# Side-chain replacements in an antibody Fv directed at Bacillales ferrochelatase

Target ferrochelatase sequence: MRGIVLLNPNYKIGDLHTNESFAIQKIVTDKYMEEKNISPVILNPYQIHLYYTIPHELLFNLQNRKTDQIDCLVLHSPETIERFIYIYPEKWLELCGYFKEIISVATQTPVRKYEAN

Starting Fv sequence: VH: QVQLQQSGPRLVRPSQTLSLTCAISGDSVSSKYSIWSWIRQSPSRGLEWLGRTALLLLINNDYAVSVKSRITVNPDTSRNQFTLQLNSVTPEDTALYYCARANVKGEGSGYVFEYWGQGTLVTVSS VL: QSALTQPASVSGSPGQSITISCTGTSSNVEYFDYVSWYQQHPDKAPKVLLYEVSKRPSGVSSRFSGSKSGNTASLTISGLQAEDQADYHCSSPAGLRTLVFGGGTKLTVL

Predicted starting complex, target first:
């Protein structure tokens, strides 16, 4: 199972500062990736991190690669991507098309899976 | 091609729930590209956007702050329609109510209301 | 009080050009390029004239044009005609989760 993790360093979980929020996003998504045995996909050979933080960059890299559809996009929660969804809804639709499912790992509710297609 | 047909009562008493229905033809209420909204109009406030169905993969509907505690918008796939419920109405809720459809695919990106219902004038009065 | 400010009324003669303003803030009109304009004749639902500031849907006359500068969007109607007599409304997202309309402008063609 192959996946991409997308984190938002500018998102605030509750009243936390952004750096604390980012650390929590990373811990929760890393734990999900490990528990479900999901192998991270790396689209840029010079990538320093095993995750993305810029949706436009992720979409650009996906557009420039000839790859099979990736099994999942892993998010902490839908709110971490909501700015991109509301401002660029067509780009969000295109981004979703590269994945078999979109996974929201952590909320006040159980883990949810969203079908991208 | 898309058509929206509204129905519901024209008179509602204060403190009751205002309930309106918007029946859809030429599209599906469950289409991932379509966003279904309620908008009202009065002489004192003009057009006022009330809320919309959740945008793509988001779980929660978006509602205007002024009504957020009282409003629910519900899609009904089996009847291909969506409803407005506005609880605890007052005379301030007297208005002409419209349902409307926006499309996230192509032009407008979900922020233009291409199709409107015929309007339902609702009076909230004793 | 509407979140976007429009003049209450505007008038013009047939053949003239008129402009209707829609003034918001840095959190709506200035920030988003999703400003739309609607025409509403008496007893009818609004009809979209422009979206994304200046784009026209199919079937809308090129006499309708739009622009934005800072926190003010503008609708210009050139070659004014009698059927242009109507109410005109602007809209914009306001923050991510909400959408707001202007107070509306009544256009009279004299």
């Amino acid at each position: 199972m192959r996946g991409i993790v997308l984190l938002n360093p500018n998102y605030k979980i509750g009243d936390l500062h952004t750096n604390e929020s980012f650390a929590i996003q990373k811990i929760v998504t890393d734990k999900y990736m490990e528990e479900k045995n999901i192998s991270p996909v790396i689209l840029n050979p010079y990538q320093i991190h095993l995750y993305y933080t810029i949706p436009h960059e992720l979409l650009f890299n996906l557009q420039n690669r000839k790859t099979d559809q990736i099994d999942c996009l892993v998010l902490h929660s839908p709110e971490t991507i909501e700015r991109f969804i509301y401002i660029y809804p067509e780009k969000w639709l295109e981004l979703c098309g590269y994945f078999k499912e979109i996974i929201s790992v952590a909320t006040q509710t159980p883990v949810r899976k969203y079908e991208a297609n | 091609q898309v058509q929206l047909q509204q129905s519901g009562p024209r008179l509602v008493r204060p403190s009751q729930t205002l309930s309106l229905t918007c029946a859809i033809s030429g599209d599906s209420v469950s289409s991932k590209y379509s966003i279904w909204s309620w908008i009202r109009q009065s002489p004192s406030r003009g057009l006022e956007w009330l809320g919309r169905t959740a945008l793509l993969l988001l779980i929660n509907n978006d509602y205007a702050v002024s009504v957020k505690s009282r409003i629910t918008v519900n899609p009904d796939t089996s009847r291909n329609q969506f409803t407005l419920q506005l609880n605890s109405v007052t005379p301030e809720d007297t208005a002409l109510y419209y349902c409307a459809r926006a499309n996230v695919k192509g032009e407008g990106s979900g922020y233009v209301f291409e199709y409107w219902g015929q309007g339902t004038l609702v009076t909230v009065s004793s | 009080q509407s979140a976007l400010t429009q003049p209450a009324s505007v008038s013009g003669s047939p053949g003239q050009s008129i402009t209707i303003s829609c003034t918001g803030t840095s959190s709506n009109v200035e920030y988003f390029d999703y400003v739309s304009w609607y025409q509403q004749h008496p007893d009818k639902a609004p009809k979209v004239l422009l979206y994304e500031v200046s784009k026209r849907p199919s079937g809308v006359s090129s006499r309708f044009s739009g622009s934005k500068s800072g926190n003010t969007a503008s609708l210009t109607i050139s070659g004014l005609q009698a059927e242009d007599q109507a109410d005109y409304h602007c809209s914009s997202p306001a923050g991510l989760r909400t959408l707001v309309f202007g107070g509306g402008t009544k256009l009279t063609v004299l």

The site comprised a helical surface, including Glu82, Arg83, Ile85, Tyr86, Ile87, Pro89, Trp92 and Leu93, and strand residues such as Ile102 and Arg112. In the starting design, a leucine-rich CDR-H2 covered much of the nonpolar surface, VL met Glu82, Arg83 and Ile87, and both chains converged on Tyr86.

Binder residues are marked VH or VL, and unmarked residues belong to the target; numbering is sequential along each chain. Each mutant was compared with the template, the best design up to that point. None of these binders was made or assayed, and all structures and binding effects are predictions.

## VH Arg52→Leu

Predicted affinity fell sharply with VH Arg52→Leu in CDR-H2. The arginine had rested against Tyr86, whereas the mutant could not be placed reliably on the target. Leucine may have lacked the reach and flat guanidinium group that suit an aromatic ring. The template was retained.

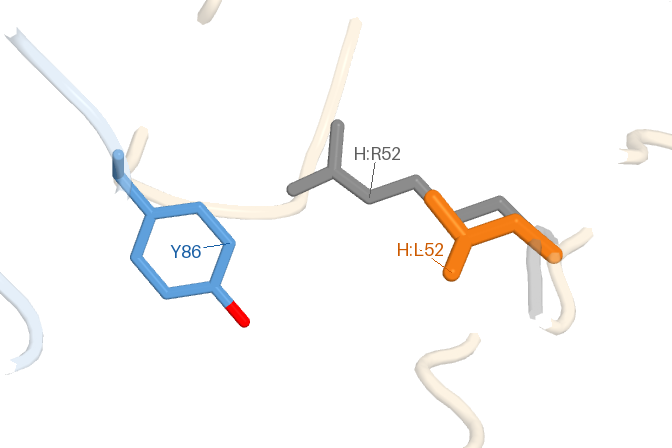
VH Arg52→Leu near Tyr86, overlaid on the template's pose, with the old side chain gray, the new one orange and target residues blue. Dashes in these pictures mark polar contacts in a single prediction; only those that persist from model to model count as bonds in the text.

## VH Tyr33→Val

The CDR-H1 mutant VH Tyr33→Val was predicted to bind more weakly and was dropped. Tyrosine had lain against Leu93, which the shorter valine only grazed. New contacts from VH Leu56 to Pro89 and VH Lys105 to Leu93 were apparently not enough to offset the replacement.

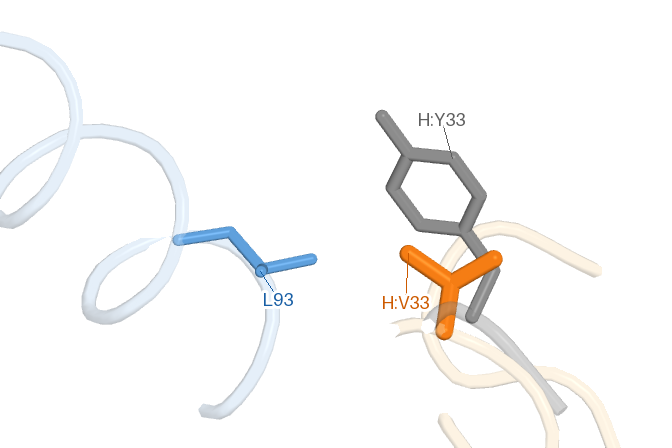
VH Tyr33→Val beside target Leu93.

## VL Tyr31→Met

VL Tyr31→Met, in CDR-L1, left predicted affinity about unchanged and was not adopted. Methionine lost the tyrosine's hydrogen bond to Arg83 and most of its packing there, suggesting that this interaction contributed little.

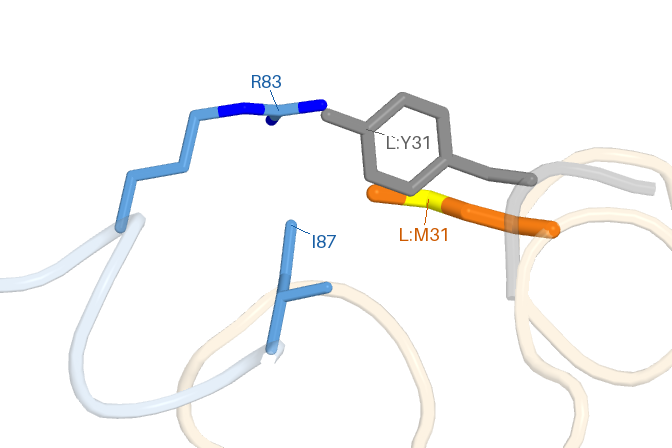
VL Tyr31→Met with target Arg83 and Ile87.

## VH Ile59→Leu

The modelled interface was about as good with VH Ile59→Leu in CDR-H2, and the template stood. Isoleucine had touched Arg112; leucine found no lasting partner, while VH Val104 gained contact with Leu93. The lost contact may have been minor or compensated.

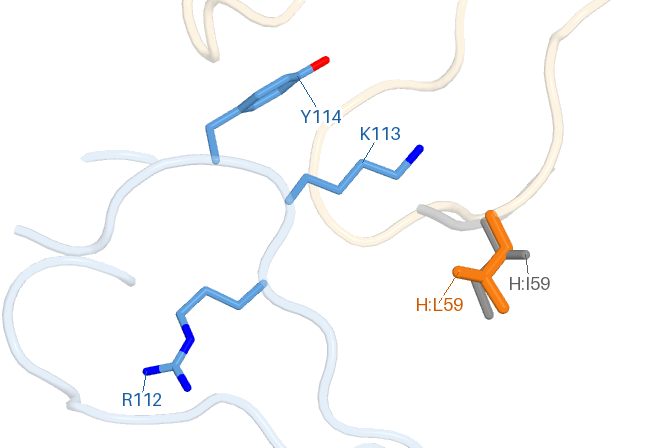
VH Ile59→Leu with target Arg112, Lys113 and Tyr114.

## VL Leu96→Trp

With VL Leu96→Trp in CDR-L3, predicted affinity decreased greatly. Leucine had nestled among Glu82, Arg83, Tyr86 and Ile87, but the mutant had no dependable binding geometry. The indole was probably too bulky for this stretch of helix, and leucine was kept.

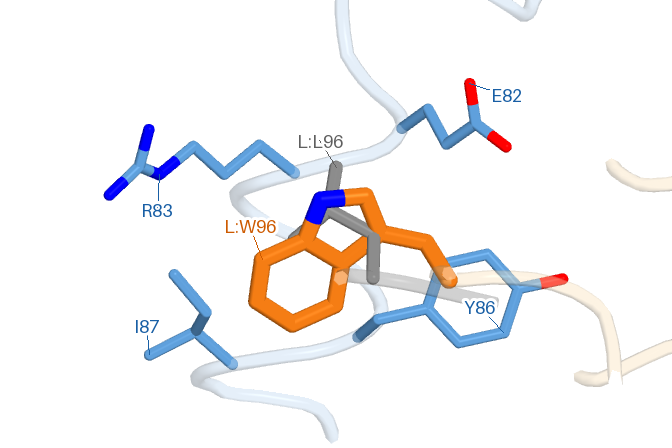
VL Leu96→Trp among target Glu82, Arg83, Tyr86 and Ile87.

## VH Leu57→Phe

Predicted affinity rose with VH Leu57→Phe in CDR-H2. Leucine had contacted Trp92 and Ile102, whereas phenylalanine lay against Ile85 and Tyr86, which VH Leu55 relinquished. VH Leu58 exchanged Tyr86 for Trp92, and VH Val104 reached Leu93. The larger ring plausibly let the loop fit the hydrophobic surface better. This mutant became the template.

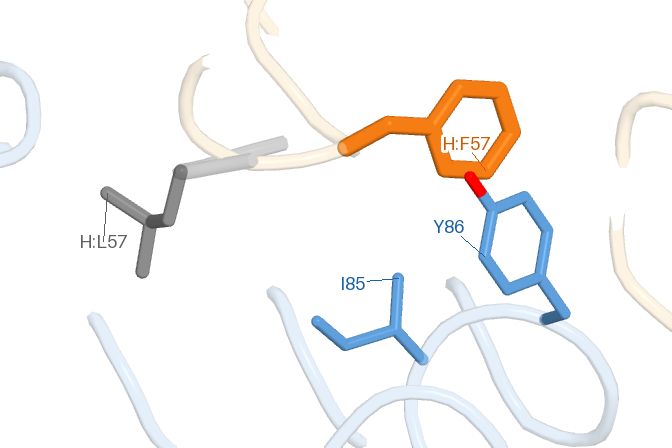
VH Leu57→Phe near target Ile85 and Tyr86, with the earlier binder overlaid on the new pose.

## VH Leu55→Gly, VH Leu56→Ser, VH Tyr111→Trp and VL Tyr31→Glu

The modelled interface deteriorated markedly when VH Leu55→Gly, VH Leu56→Ser, VH Tyr111→Trp and VL Tyr31→Glu were combined. VH Leu56 had covered Pro89, Trp92 and Leu93; serine instead contacted Tyr114, with a backbone hydrogen bond. Glycine kept little of the contact between VH Leu55 and Arg112. In CDR-H3, tryptophan lost the hydrogen bond to the Tyr86 backbone, and framework VH Asp62 also released Tyr86.

VL Glu31 turned a hydrogen bond with Arg83 into a salt bridge, but lost hydrophobic coverage may have outweighed the polar gains. No single cause was isolated, and all four replacements were discarded.

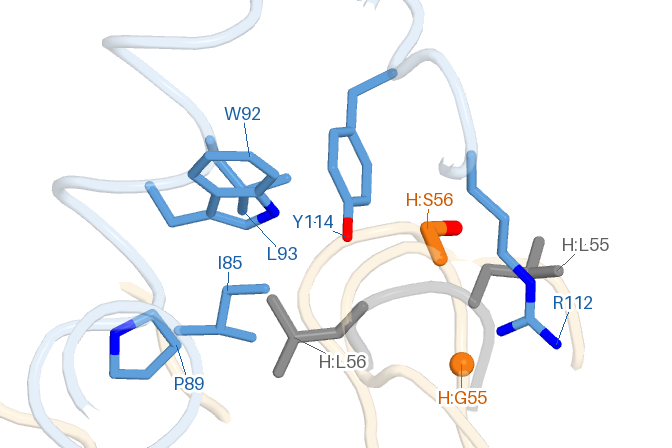
VH Leu56→Ser and VH Leu55→Gly with target Ile85, Pro89, Trp92, Leu93, Arg112 and Tyr114.

## VH Leu58→Tyr

VH Leu58→Tyr in CDR-H2 lowered predicted affinity, leaving the template unchanged. Tyrosine preserved the leucine's contacts with Pro78, Trp92 and Val111 but lost Ile85. It added Ile102 and Tyr114, along with hydrogen bonds to the Ile102 and Arg112 backbones. These seemingly richer contacts did not explain the decline.

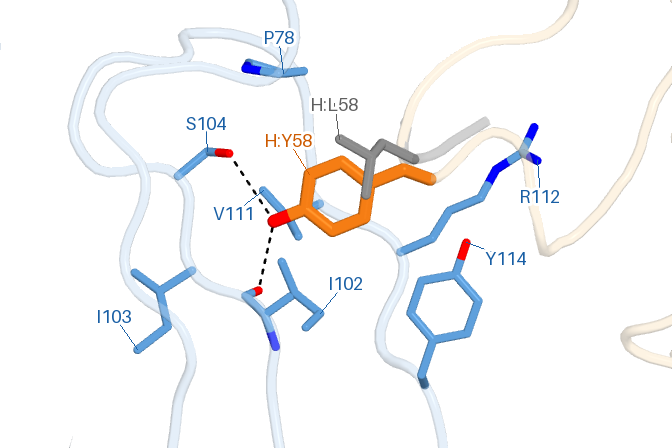
VH Leu58→Tyr with target Pro78, Ile102, Val111, Arg112 and Tyr114.

## VH Tyr33→Met

The VH Tyr33→Met mutant was predicted to bind more tightly and became the template. Tyrosine had packed against Leu93, while methionine only brushed Glu90 and Leu93. In CDR-H3, VH Val104 left Leu93 and formed a main-chain hydrogen bond with Glu90, and VH Glu107 reached Ile87 and Tyr88. Hydrogen bonds from VH Tyr111 to Tyr86 and VL Tyr31 to Arg83 disappeared. Because valine had also loosened the Leu93 contact, with the opposite outcome, the benefit more likely arose from the resettling of CDR-H3.

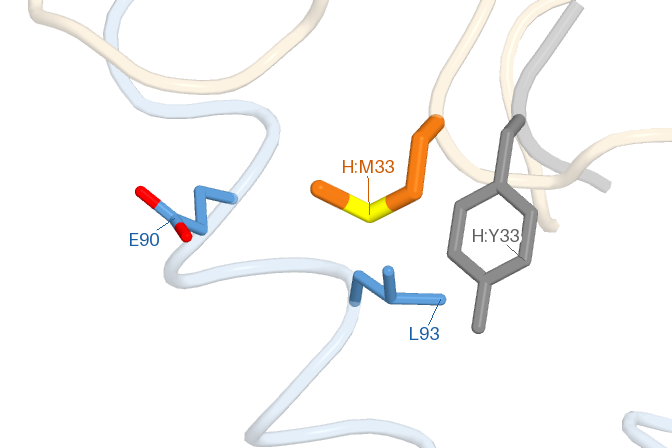
VH Tyr33→Met beside target Glu90 and Leu93.

## VH Phe57→Leu, VH Gly106→Lys, VH Glu107→Phe and VL Tyr34→Phe

Predicted affinity decreased for the combination of VH Phe57→Leu, VH Gly106→Lys, VH Glu107→Phe and VL Tyr34→Phe. In this template, VH Phe57 occupied a hydrophobic patch formed by Leu75, Pro78, Ile85, Trp92, Ile102 and Val111; leucine shifted to Cys96, Arg112 and Tyr114. Neither new CDR-H3 side chain engaged the target steadily, and the loop's main-chain bonds to Glu90 and Ile87 were lost. VL Phe34 preserved the tyrosine's contact with Ile87. Either VH loop could have accounted for the decline, and the set was rejected.

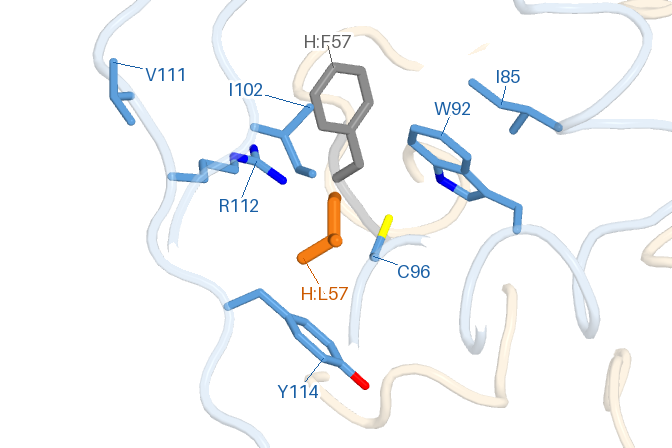
VH Phe57→Leu with target Ile85, Trp92, Cys96, Ile102, Val111, Arg112 and Tyr114.

## VL Pro93→Arg

VL Pro93→Arg in CDR-L3 caused a large fall in predicted affinity and was not kept. Proline had made no persistent target contact, whereas arginine hydrogen-bonded to the Tyr86 backbone. CDR-H2 gained some packing, but VH Arg52 lost Tyr86, VH Lys32 lost Leu93, and VH Leu56 lost its backbone bond to Trp92. Proline may have maintained the loop's shape, or arginine may have crowded the residues around Tyr86.

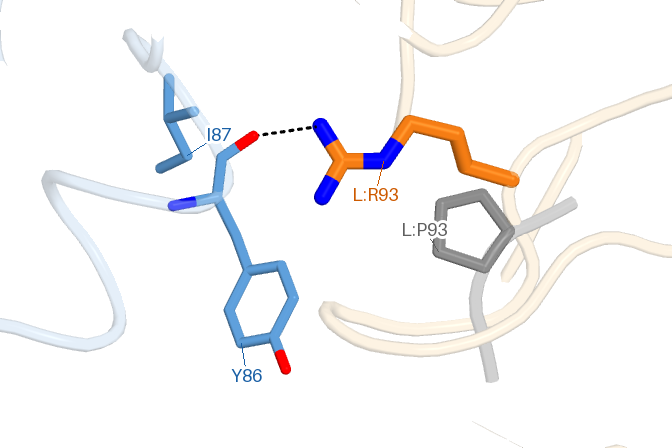
VL Pro93→Arg near target Tyr86 and Ile87.

## VH Met33→Tyr, VH Ala54→His, VH Leu58→Tyr and VL Tyr34→Phe

Together, VH Met33→Tyr, VH Ala54→His, VH Leu58→Tyr and VL Tyr34→Phe improved the modelled interface, and all were carried forward. In CDR-H2, where alanine had lacked a stable partner, VH His54 lay against Tyr86 and hydrogen-bonded to it. VH Tyr33 regained Leu93, VH Tyr58 met Pro78 instead of Ile85 and Tyr86, and VL Phe34 stayed on Ile87. Losses included the VH Asp62 contact with Tyr86 and a salt bridge from VL Arg97 to Glu79.

The histidine was a plausible contributor, since tyrosines at VH positions 33 and 58 had each fared worse in earlier single comparisons, but its effect was never isolated.

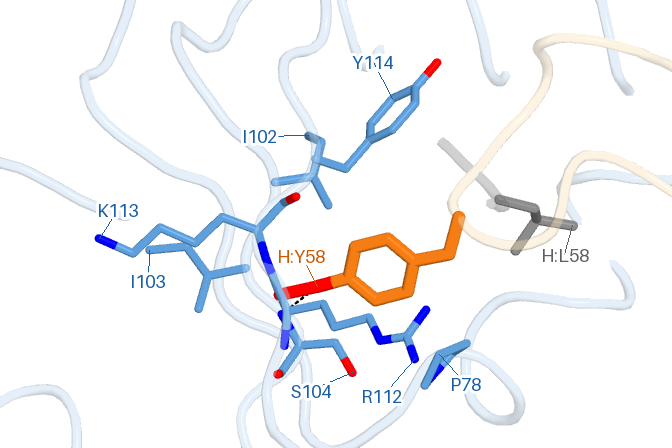
VH Leu58→Tyr with target Pro78, Ile102, Arg112 and Tyr114.

## VH Val104→Lys, VH Gly106→Phe, VL Tyr31→Gln and VL Leu96→Ile

A mutant carrying VH Val104→Lys, VH Gly106→Phe, VL Tyr31→Gln and VL Leu96→Ile was predicted to bind far more weakly and was set aside. No reliable complex emerged. In the template, VH Val104 had engaged Pro89 and Glu90, and VL Leu96 the helix around Tyr86, while VH Gly106 and VL Tyr31 only skimmed the target. Added bulk and charge in CDR-H3, or altered branching in CDR-L3, may have spoiled the fit.

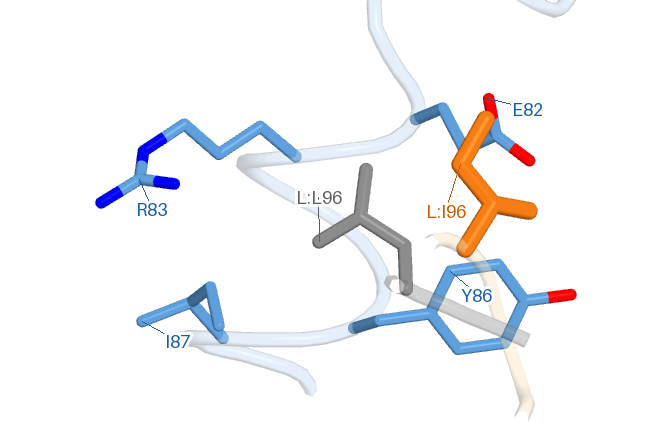
VL Leu96→Ile overlaid on the template's pose, with target Glu82, Arg83, Tyr86 and Ile87.

## VH His54→Val, VH Leu56→Val, VH Tyr58→Ile and VH Val104→Met

Predicted affinity fell steeply with VH His54→Val, VH Leu56→Val, VH Tyr58→Ile and VH Val104→Met, and the template was retained. The mutant's placement was too uncertain to assign contacts. Valine could not reproduce the histidine's side-chain hydrogen bonding and was probably too short to span Ile85, Tyr86, Pro89 and Leu93 as VH Leu56 had. The other replacements, facing Pro78 and Pro89, may also have contributed.

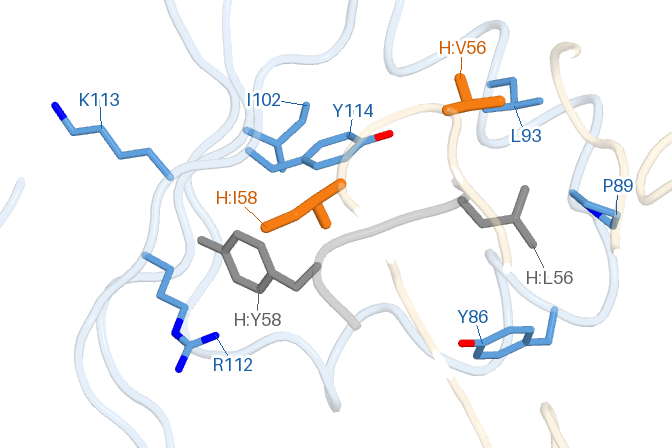
VH Tyr58→Ile and VH Leu56→Val overlaid on the template's pose, with target Tyr86, Pro89, Leu93, Ile102, Arg112 and Tyr114.

## The final design and the preferences of the site

The best design carried VH Ala54→His, VH Leu57→Phe, VH Leu58→Tyr and VL Tyr34→Phe. It was predicted to bind far more tightly than the starting Fv, through a confidently modelled interface.

Final Fv sequence: VH: QVQLQQSGPRLVRPSQTLSLTCAISGDSVSSKYSIWSWIRQSPSRGLEWLGRTHLLFYINNDYAVSVKSRITVNPDTSRNQFTLQLNSVTPEDTALYYCARANVKGEGSGYVFEYWGQGTLVTVSS VL: QSALTQPASVSGSPGQSITISCTGTSSNVEYFDFVSWYQQHPDKAPKVLLYEVSKRPSGVSSRFSGSKSGNTASLTISGLQAEDQADYHCSSPAGLRTLVFGGGTKLTVL

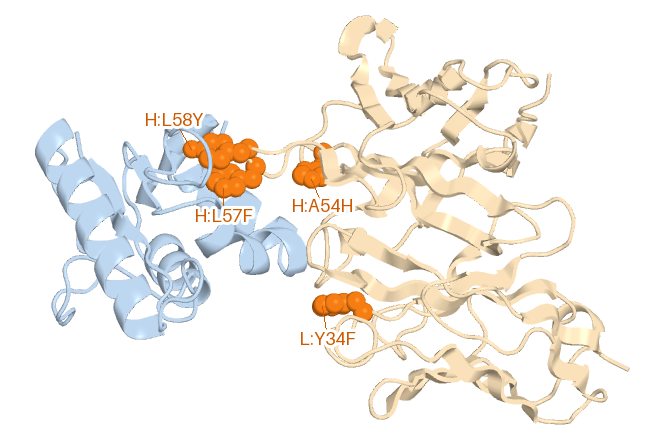
The final complex, with the target pale blue, the binder pale orange and side chains differing from the start as orange spheres.

The predictions favored substantial hydrophobic side chains in CDR-H2: VH Phe57 against Leu75, Pro78, Ile85, Trp92 and Ile102, and VH Leu56 across Ile85, Tyr86, Pro89 and Leu93. They also favored enclosing Tyr86 with VH Arg52, a hydrogen-bonding VH His54, a snug VL Leu96, and VL Arg97, which also paired with Glu82. CDR-H3 bonded to Ile87 and Glu90 through its main chain, with compact VH Val104 and VH Gly106 retained.

VL position 31 tolerated methionine and VH position 59 leucine, while preferences at VH positions 33 and 58 may have depended on their neighbors. The predictions disfavored leucine at VH 52, valine at VH 33, tryptophan at VL 96, arginine in place of VL Pro93, and combinations that trimmed CDR-H2 or enlarged CDR-H3 side chains. Overall, they favored preserving the packing around Tyr86 and Trp92 over adding polar contacts at its expense.